The target is the polyhydroxyalkanoic acid system protein from Halieaceae.

Target sequence: MSDIRLSRTHSLSSEEREVVMSALVEYLVETLNATVKRSTDRVTFRGKGYGGHVTLDAGTVEGSVRLGGMMKPLKGVISREIGKVLDNYLGAP

Starting minibinder sequence: SREREERIIRKIREIERETADDVRAILERLLGDTGDEDPASARRVLALARFLITFISIIAEFADDD

Structure prediction before any mutation:
């Protein structure tokens, strides 16, 4: 069961999606020091106090993250503000 | 609680700013290696990469207690 979930559409080609997923894996490993497992369309990750996955299909991007117990009281505020910030990158859903 | 929420929002904006530079640096290296010079493609890749990486950065920052 995930605590924070996102889903959006996109128009990236197969090659473009590969670059995005490679960048995501690199950031997770090198910057966040997370444990990462990559399969065809999915990156699964686990870090300190969080874990989840991102799926990037031909037309859809989906993310799902579970939070440790300390973050659960803040979930509402964080989820709301994350949504506002992310809408700026891909435009209105 | 209002002050706490305001502090959380400010923190999220800071994470967004810091993350943007990291994402750009990674993508400049990856896109340069592929030889892809299509500006519209580069913009699509940047937008989605920033979207995903910023999402996770925010989660990671708040999950890692201090």
């Amino acid at each position: 069961m995930s605590d924070i979930r996102l889903s959006r559409t996109h128009s990236l080609s197969s090659e473009e999606r590969e670059v995005v997923m490679s960048a995501l894996v690199e950031y997770l490993v090198e910057t966040l020091n997370a444990t990462v497992k990559r399969s065809t369309d999915r990156v699964t990750f686990r870090g300190k106090g969080y874990g989840g996955h991102v799926t990037l299909d031909a037309g859809t991007v989906e993310g799902s993250v579970r939070l440790g117990g300390m973050m659960k009281p803040l979930k509402g505020v964080i989820s709301r503000e994350i949504g506002k910030v992310l809408d700026n990158y891909l435009g209105a859903p | 609680s209002r002050e706490r929420e305001e502090r959380i929002i400010r923190k999220i904006r800071e994470i967004e700013r810091e993350t943007a530079d990291d994402v750009r640096a990674i993508l400049e290296r990856l896109l340069g290696d592929t030889g892809d010079e299509d500006p519209a493609s580069a913009r699509r890749v940047l937008a989605l990469a920033r979207f995903l990486i910023t999402f996770i950065s925010i989660i990671a920052e708040f999950a890692d207690d201090d």

All structures and outcomes here are computed rather than measured, with each effect judged by comparing predicted interfaces.

Q: In round 1, the starting binder takes Val45Leu, Ala47Val and Leu52Tyr, all in helix 3. How does it fare?

A: It suffers a large predicted loss. Tyr52 hydrogen bonds to the backbone of target Thr55 and Glu62, but binder Leu48 loses target Leu56 and Leu90, and position 45 loses target Val20. The larger side chains may disturb the fit of their neighbors.

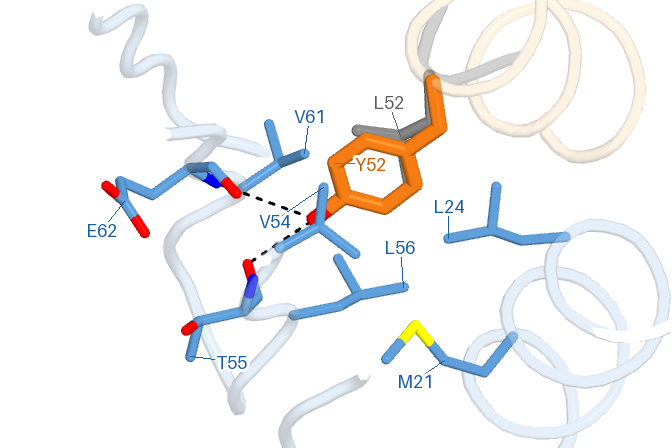
Leu52Tyr, with the old side chain gray and the new one orange, among blue target residues including Leu24, Thr55 and Glu62. Only one of the repeated predictions is pictured each time, with dashes for its possible hydrogen bonds; the text goes by what most predictions agree on, which may be fewer bonds.

Q: What do Glu16Ala, Ala47Arg and Phe55Thr do to the starting design in round 2?

A: The variant comes out behind in the prediction. Ala16 cannot keep the hydrogen bond to target Tyr89, and Arg47 only grazes the target. Thr55 retains target Leu6 and Ile82 but gives up Ile4, Val65 and Leu86, which the ring reached. No single mutation can be blamed.

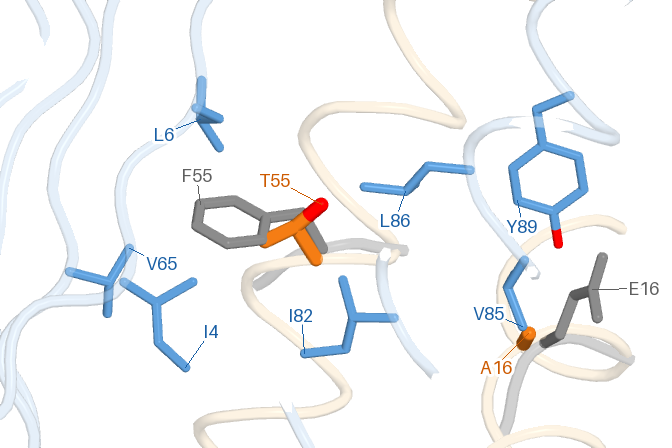
Phe55Thr and Glu16Ala with target Ile4, Leu6, Val65, Ile82, Val85, Leu86 and Tyr89.

Q: Round 3 tries Leu27Lys, Arg44His and Phe62Glu. What follows?

A: A large predicted loss, with no reliable placement of the binder. Arg44 had a salt bridge to target Glu16, which a mostly neutral histidine is unlikely to replace. Phe62 lay against target Met71 and Ile78, probably poor company for a charged glutamate.

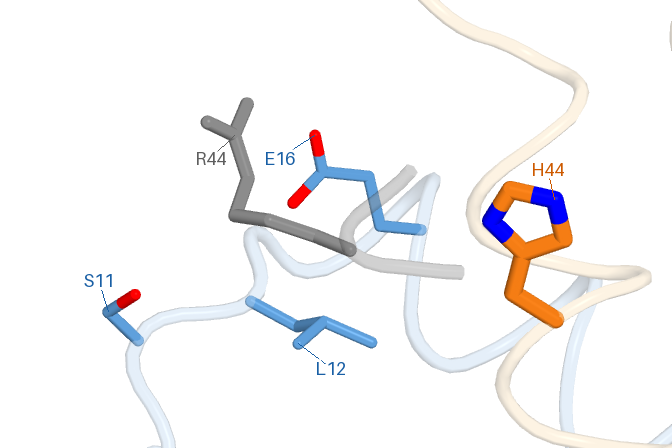
Arg44His, laid onto the earlier design's pose, near target Ser11, Leu12 and Glu16.

Q: How do Ile26Arg, Val45Ala and Ile53Asn compare with the start in round 4?

A: They come out far behind in the prediction. Binder Arg26 adds salt bridges to target Glu26 and Glu30, but Ala45 loses target Val19 and Val20, and Asn53 loses target Ala23 and Leu24. New charge pairs apparently do not make up for uncovering this helix's nonpolar face.

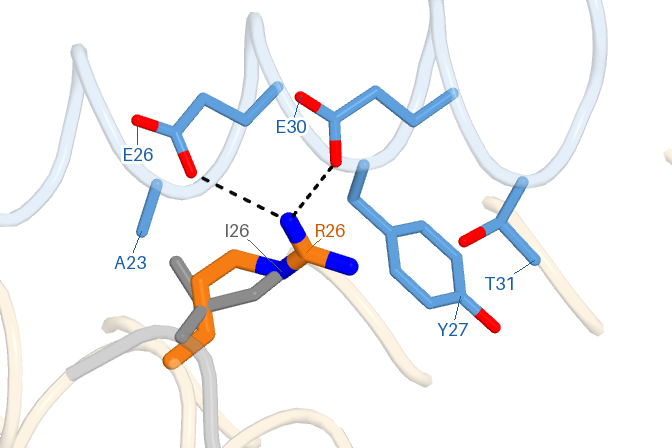
Ile26Arg beside target Ala23, Glu26, Tyr27, Glu30 and Thr31.

Q: And Val45Asp, Ile53Asn and Ser57Met in round 5?

A: The predicted loss is again large, and the complex is too uncertain to read. Judging from the old contacts, Asp45 would bring negative charge to target Glu16, Val19 and Val20. Asn53 would put a polar group in a hydrophobic patch, and Met57 would forfeit serine's hydrogen bond to target Tyr27.

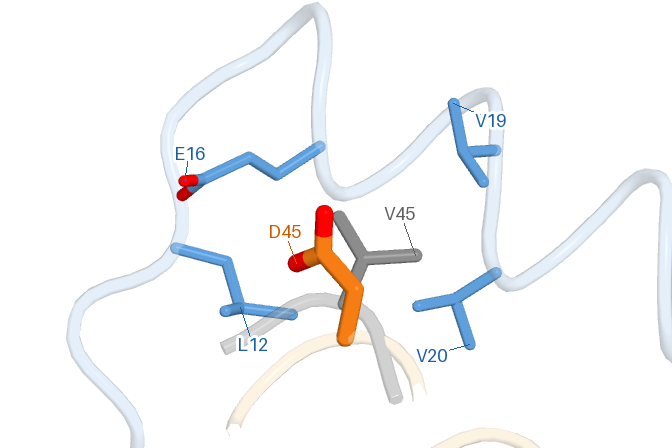
Val45Asp with target Leu12, Glu16, Val19 and Val20.

Q: Round 6 applies Glu16Ala, Thr34Arg and Ala47Arg to the start. What is the result?

A: A predicted gain, and all three mutations enter the running best. The contacts do not explain it: the new side chains only brush the target, and binder residues 16 and 50 lose their hydrogen bonds to target Tyr89. Round 2 had Phe55Thr in place of Thr34Arg, so either difference could account for the reversal.

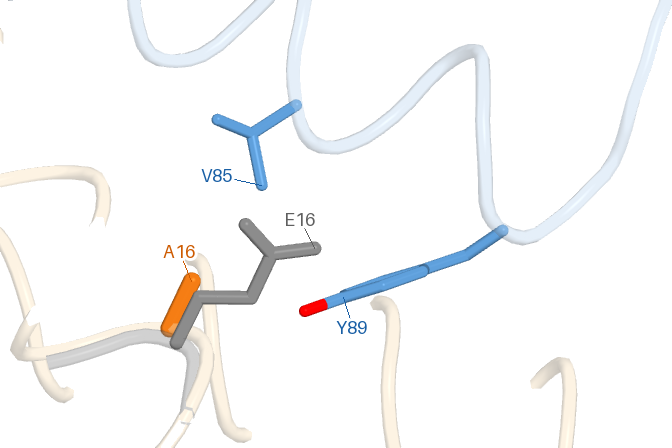
Glu16Ala beside target Val85 and Tyr89.

Q: In round 7, the new running best receives Arg13Glu, Thr19Ala and Ile26Asn. Where does that leave it?

A: Far behind in the prediction. Glu13 turns a salt bridge with target Glu81 into a meeting of like charges. Ala19 leaves target Tyr27, and Asn26 loses the isoleucine's hold on target Ala23, Glu26 and Tyr27. Repulsion and lost packing plausibly combine to loosen binder helix 1.

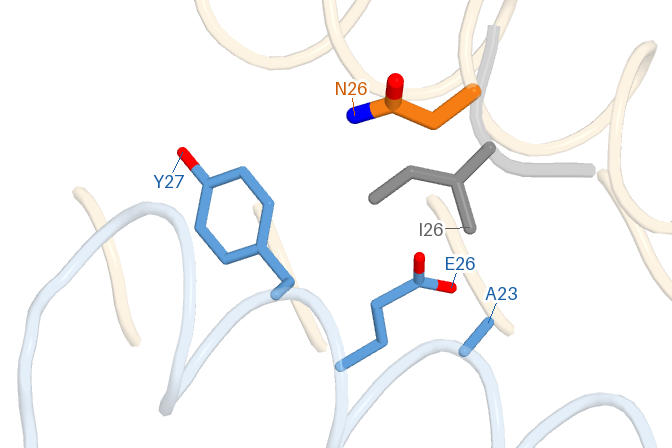
Ile26Asn with target Ala23, Glu26 and Tyr27.

Q: What comes of Ile26Val, Leu27Phe and Arg29Tyr in round 8?

A: They bring a large predicted loss. Binder Phe27 reaches target Ala23, but Val26 has no stable partner and Tyr29 gives up the salt bridge to target Glu26. Binder Asp22 and Leu30 also lose contacts, suggesting that this stretch of helix shifts away.

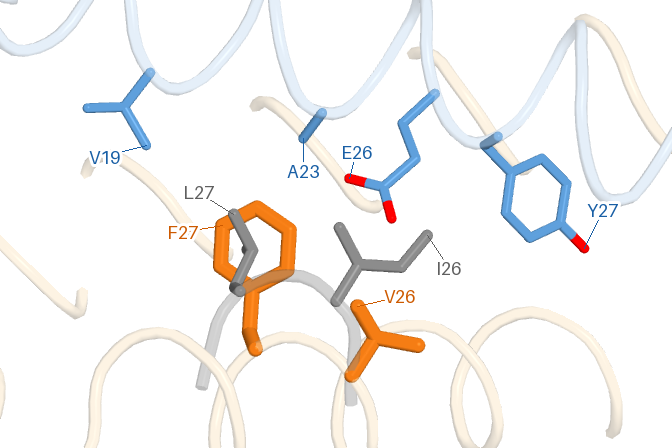
Ile26Val and Leu27Phe with target Val19, Ala23, Glu26 and Tyr27.

Q: Round 9 introduces Arg29Lys, Thr54Ala and Asp66Pro. Which way does it go?

A: It comes out behind in the prediction. Lys29 preserves the salt bridge to target Glu26, and position 66 is marginal before and after. Ala54 gives up threonine's packing against target Leu86 and Tyr89, a likely cause, though it is not tested alone.

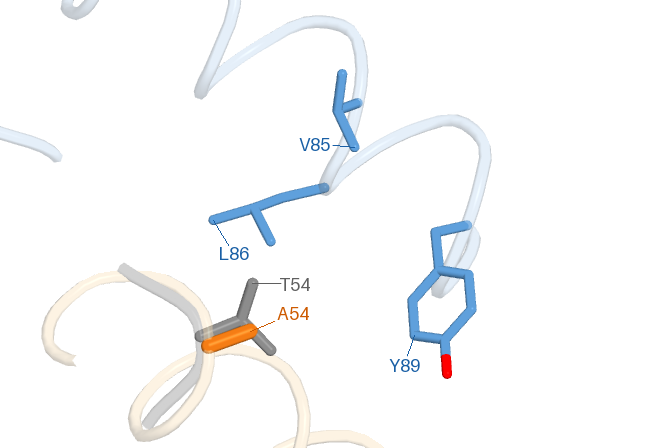
Thr54Ala near target Val85, Leu86 and Tyr89.

Q: What is the effect of Arg13Tyr, Ile26Phe and Ala49Ile in round 10?

A: The predicted loss is large. Phe26 keeps the isoleucine's partners, Tyr13 meets target Val85, and Ile49 settles against target Val20 and Ala23. However, the salt bridges from binder positions 13 and 29 to target Glu81 and Glu26 disappear. Added bulk seems a poor trade for them.

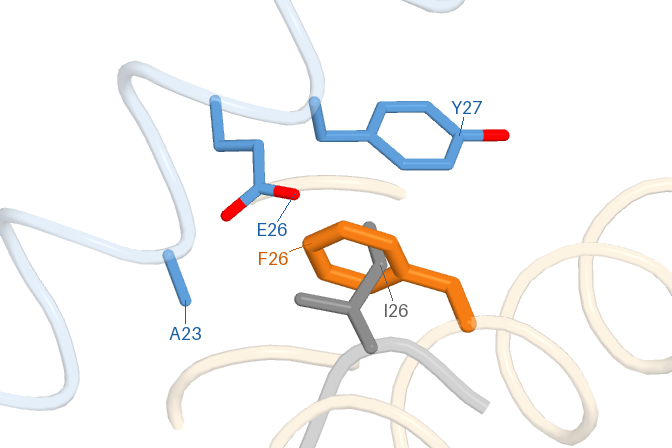
Ile26Phe beside target Ala23, Glu26 and Tyr27.

Q: Round 11 changes helix 3 with Leu48Met, Phe55Thr and Phe62Leu. How does this compare?

A: It comes out ahead in the prediction and becomes the running best. Flexible Met48 keeps target His10, Leu12, Val20 and Val61, while Thr55 retains only target Leu6 and Leu62 only target Ile78. Elsewhere, binder Ala16, Ala20 and Ser57 gain packing with target Val85, Tyr89 and Tyr27, respectively. Removing the rings may let the helices seat differently. Phe55Thr also featured in round 2's loss, so its own contribution is unclear.

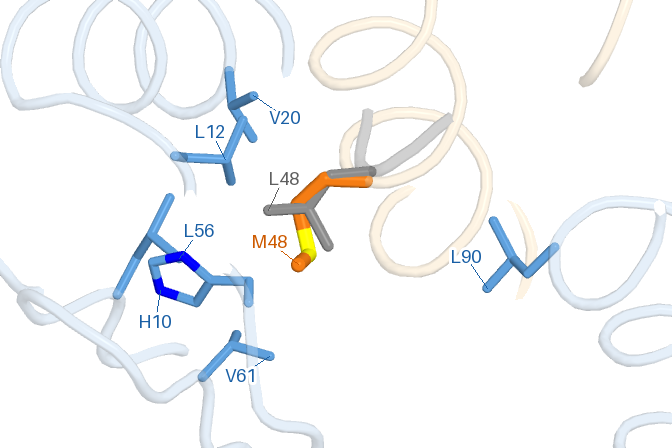
Leu48Met among target His10, Leu12, Val20, Leu56, Val61 and Leu90.

Q: Building on that design, round 12 adds Asp36Ile, Ile53Val and Ser57Ala. What happens?

A: There is a large predicted loss, and no trustworthy bound arrangement emerges. Asp36 had no lasting contact, whereas Ile53 covered target Ala23, Leu24 and Tyr27, and Ser57 hydrogen bonded to that tyrosine. Trimming both may undermine the same anchor.

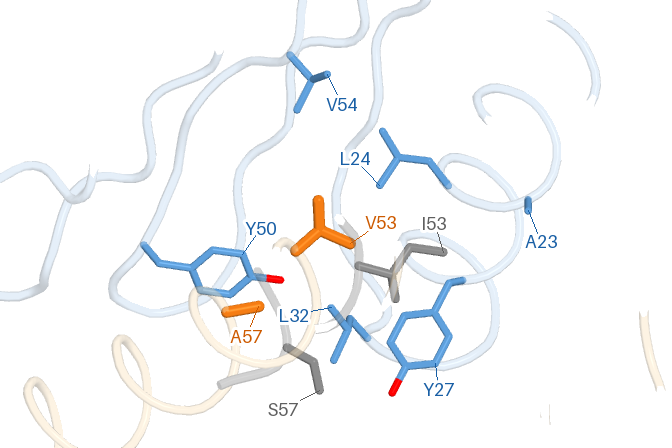
Ile53Val and Ser57Ala, laid onto the earlier design's pose, with target residues including Ala23, Leu24 and Tyr27.

Q: How does the running best respond to Leu52Val, Ala60His and Ala63Ile in round 13?

A: The prediction is about level, so the mutations are not kept. Val52 holds target Val54 and exchanges Val61 for Leu24. His60 keeps target Leu32 and Tyr50, while Ile63 adds contact with that tyrosine. These positions seem tolerant, although opposing effects could cancel.

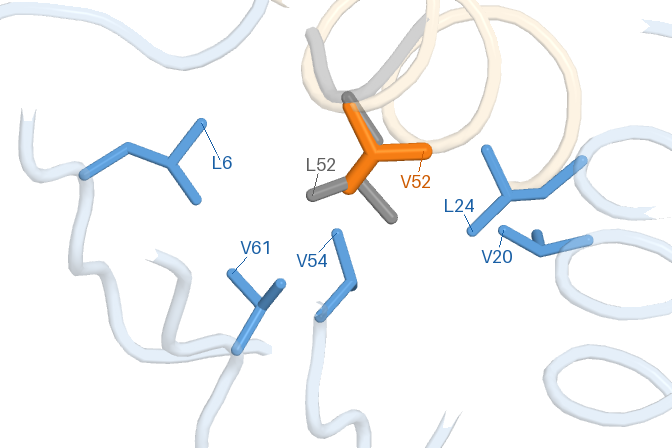
Leu52Val among target Leu6, Val20, Leu24, Val54 and Val61.

Q: What about Leu27Phe, Arg47Val and Leu52Ser in round 14?

A: This set comes out far behind in the prediction. Val47 gains target Leu90 and Phe27 stays peripheral, but Ser52 scarcely reaches target Val54 and Val61, where leucine rested. A small polar side chain probably leaves this greasy site underfilled.

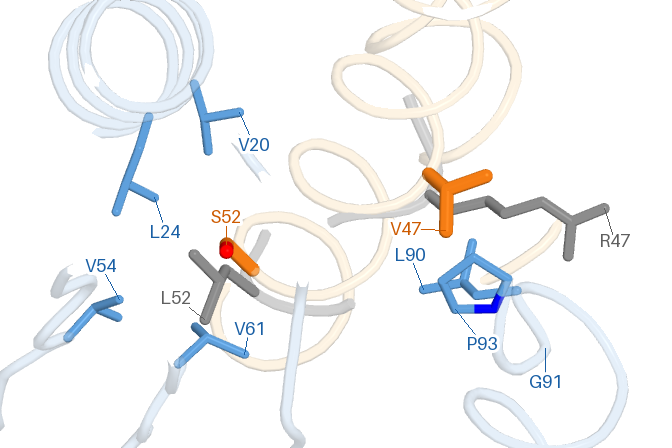
Leu52Ser and Arg47Val with target residues including Leu24, Val54, Val61 and Leu90.

Q: Round 15 brings Ile9Pro, Leu31Asn and Ile58Phe. What is the outcome?

A: A large predicted loss, with the binder's position unresolved. Ile9 lay against target Val77 and Glu81, Leu31 against target Val19, and Ile58 against target Ile82. Proline could break helix 1, asparagine suits a nonpolar partner poorly, and phenylalanine might crowd its site.

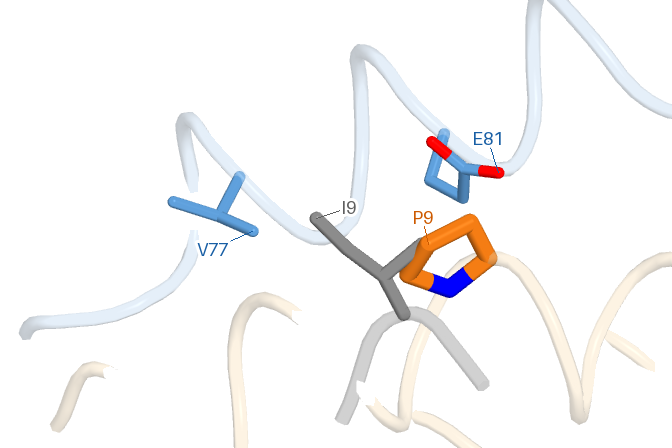
Ile9Pro, laid onto the earlier design's pose, near target Val77 and Glu81.

Q: Where do Arg17Lys, Thr19Ile and Arg34Trp land in round 16?

A: They come out far behind in the prediction. Trp34 spreads over target Glu15, Glu16 and Val19, but binder Leu30 and Leu31 lose target Ser22 and Val19, respectively, perhaps displaced by the ring. Ile19 also lacks the hydroxyl with which threonine could hydrogen bond to target Tyr27.

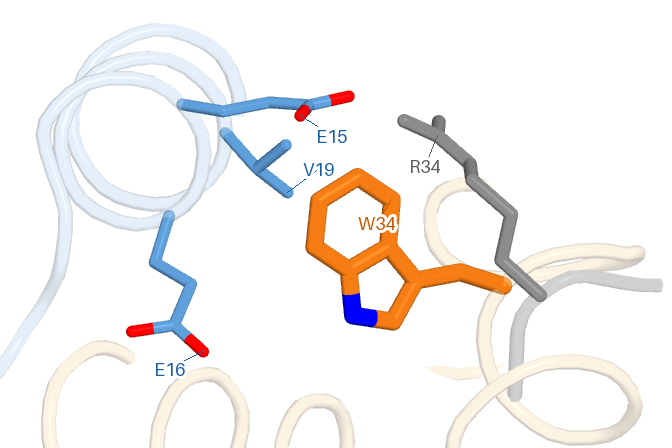
Arg34Trp beside target Glu15, Glu16 and Val19.

The best design overall is that of round 11, which carries Glu16Ala, Thr34Arg, Ala47Arg, Leu48Met, Phe55Thr and Phe62Leu. It comes out ahead of the start, with a confidently predicted interface.

Final sequence: SREREERIIRKIREIARETADDVRAILERLLGDRGDEDPASARRVLRMARFLITTISIIAELADDD

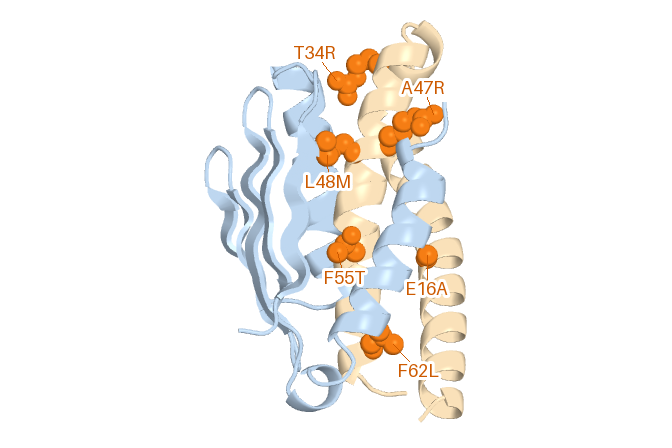
The whole final complex, with the target pale blue, the binder pale orange and side chains that differ from the start as orange spheres.

Because mutations always came in groups, lessons about single positions are inferences. The predictions chiefly favor closely fitted aliphatic side chains along the target helix from Val19 to Tyr27, supplied by binder Ile26, Leu30, Leu31, Val45 and Ile53. Every set that alters position 26, 45 or 53 gives a large predicted loss, even when that substitution is conservative. Around this strip, the predictions favor hydroxyls at binder positions 19 and 57 for target Tyr27, and positive charges at 13, 29 and 44 for target Glu81, Glu26 and Glu16, respectively.

Toward the target's sheet, the favored binder presents hydrophobic Met48, Phe51, Ile56 and Ile59, with a medium aliphatic residue at 52 in preference to tyrosine or serine. Binder Ile9, Ile12, Ile58 and Leu62 cover the target helix from Val77 to Ile82. Aromatic rings at binder positions 55 and 62 appear dispensable, as do hydrogen bonds to target Tyr89.

The predictions argue against polar or charged groups in place of the aliphatic anchors, an acid facing target Glu81, proline within helix 1, and bulk that wins new contacts at the expense of those its neighbors already make.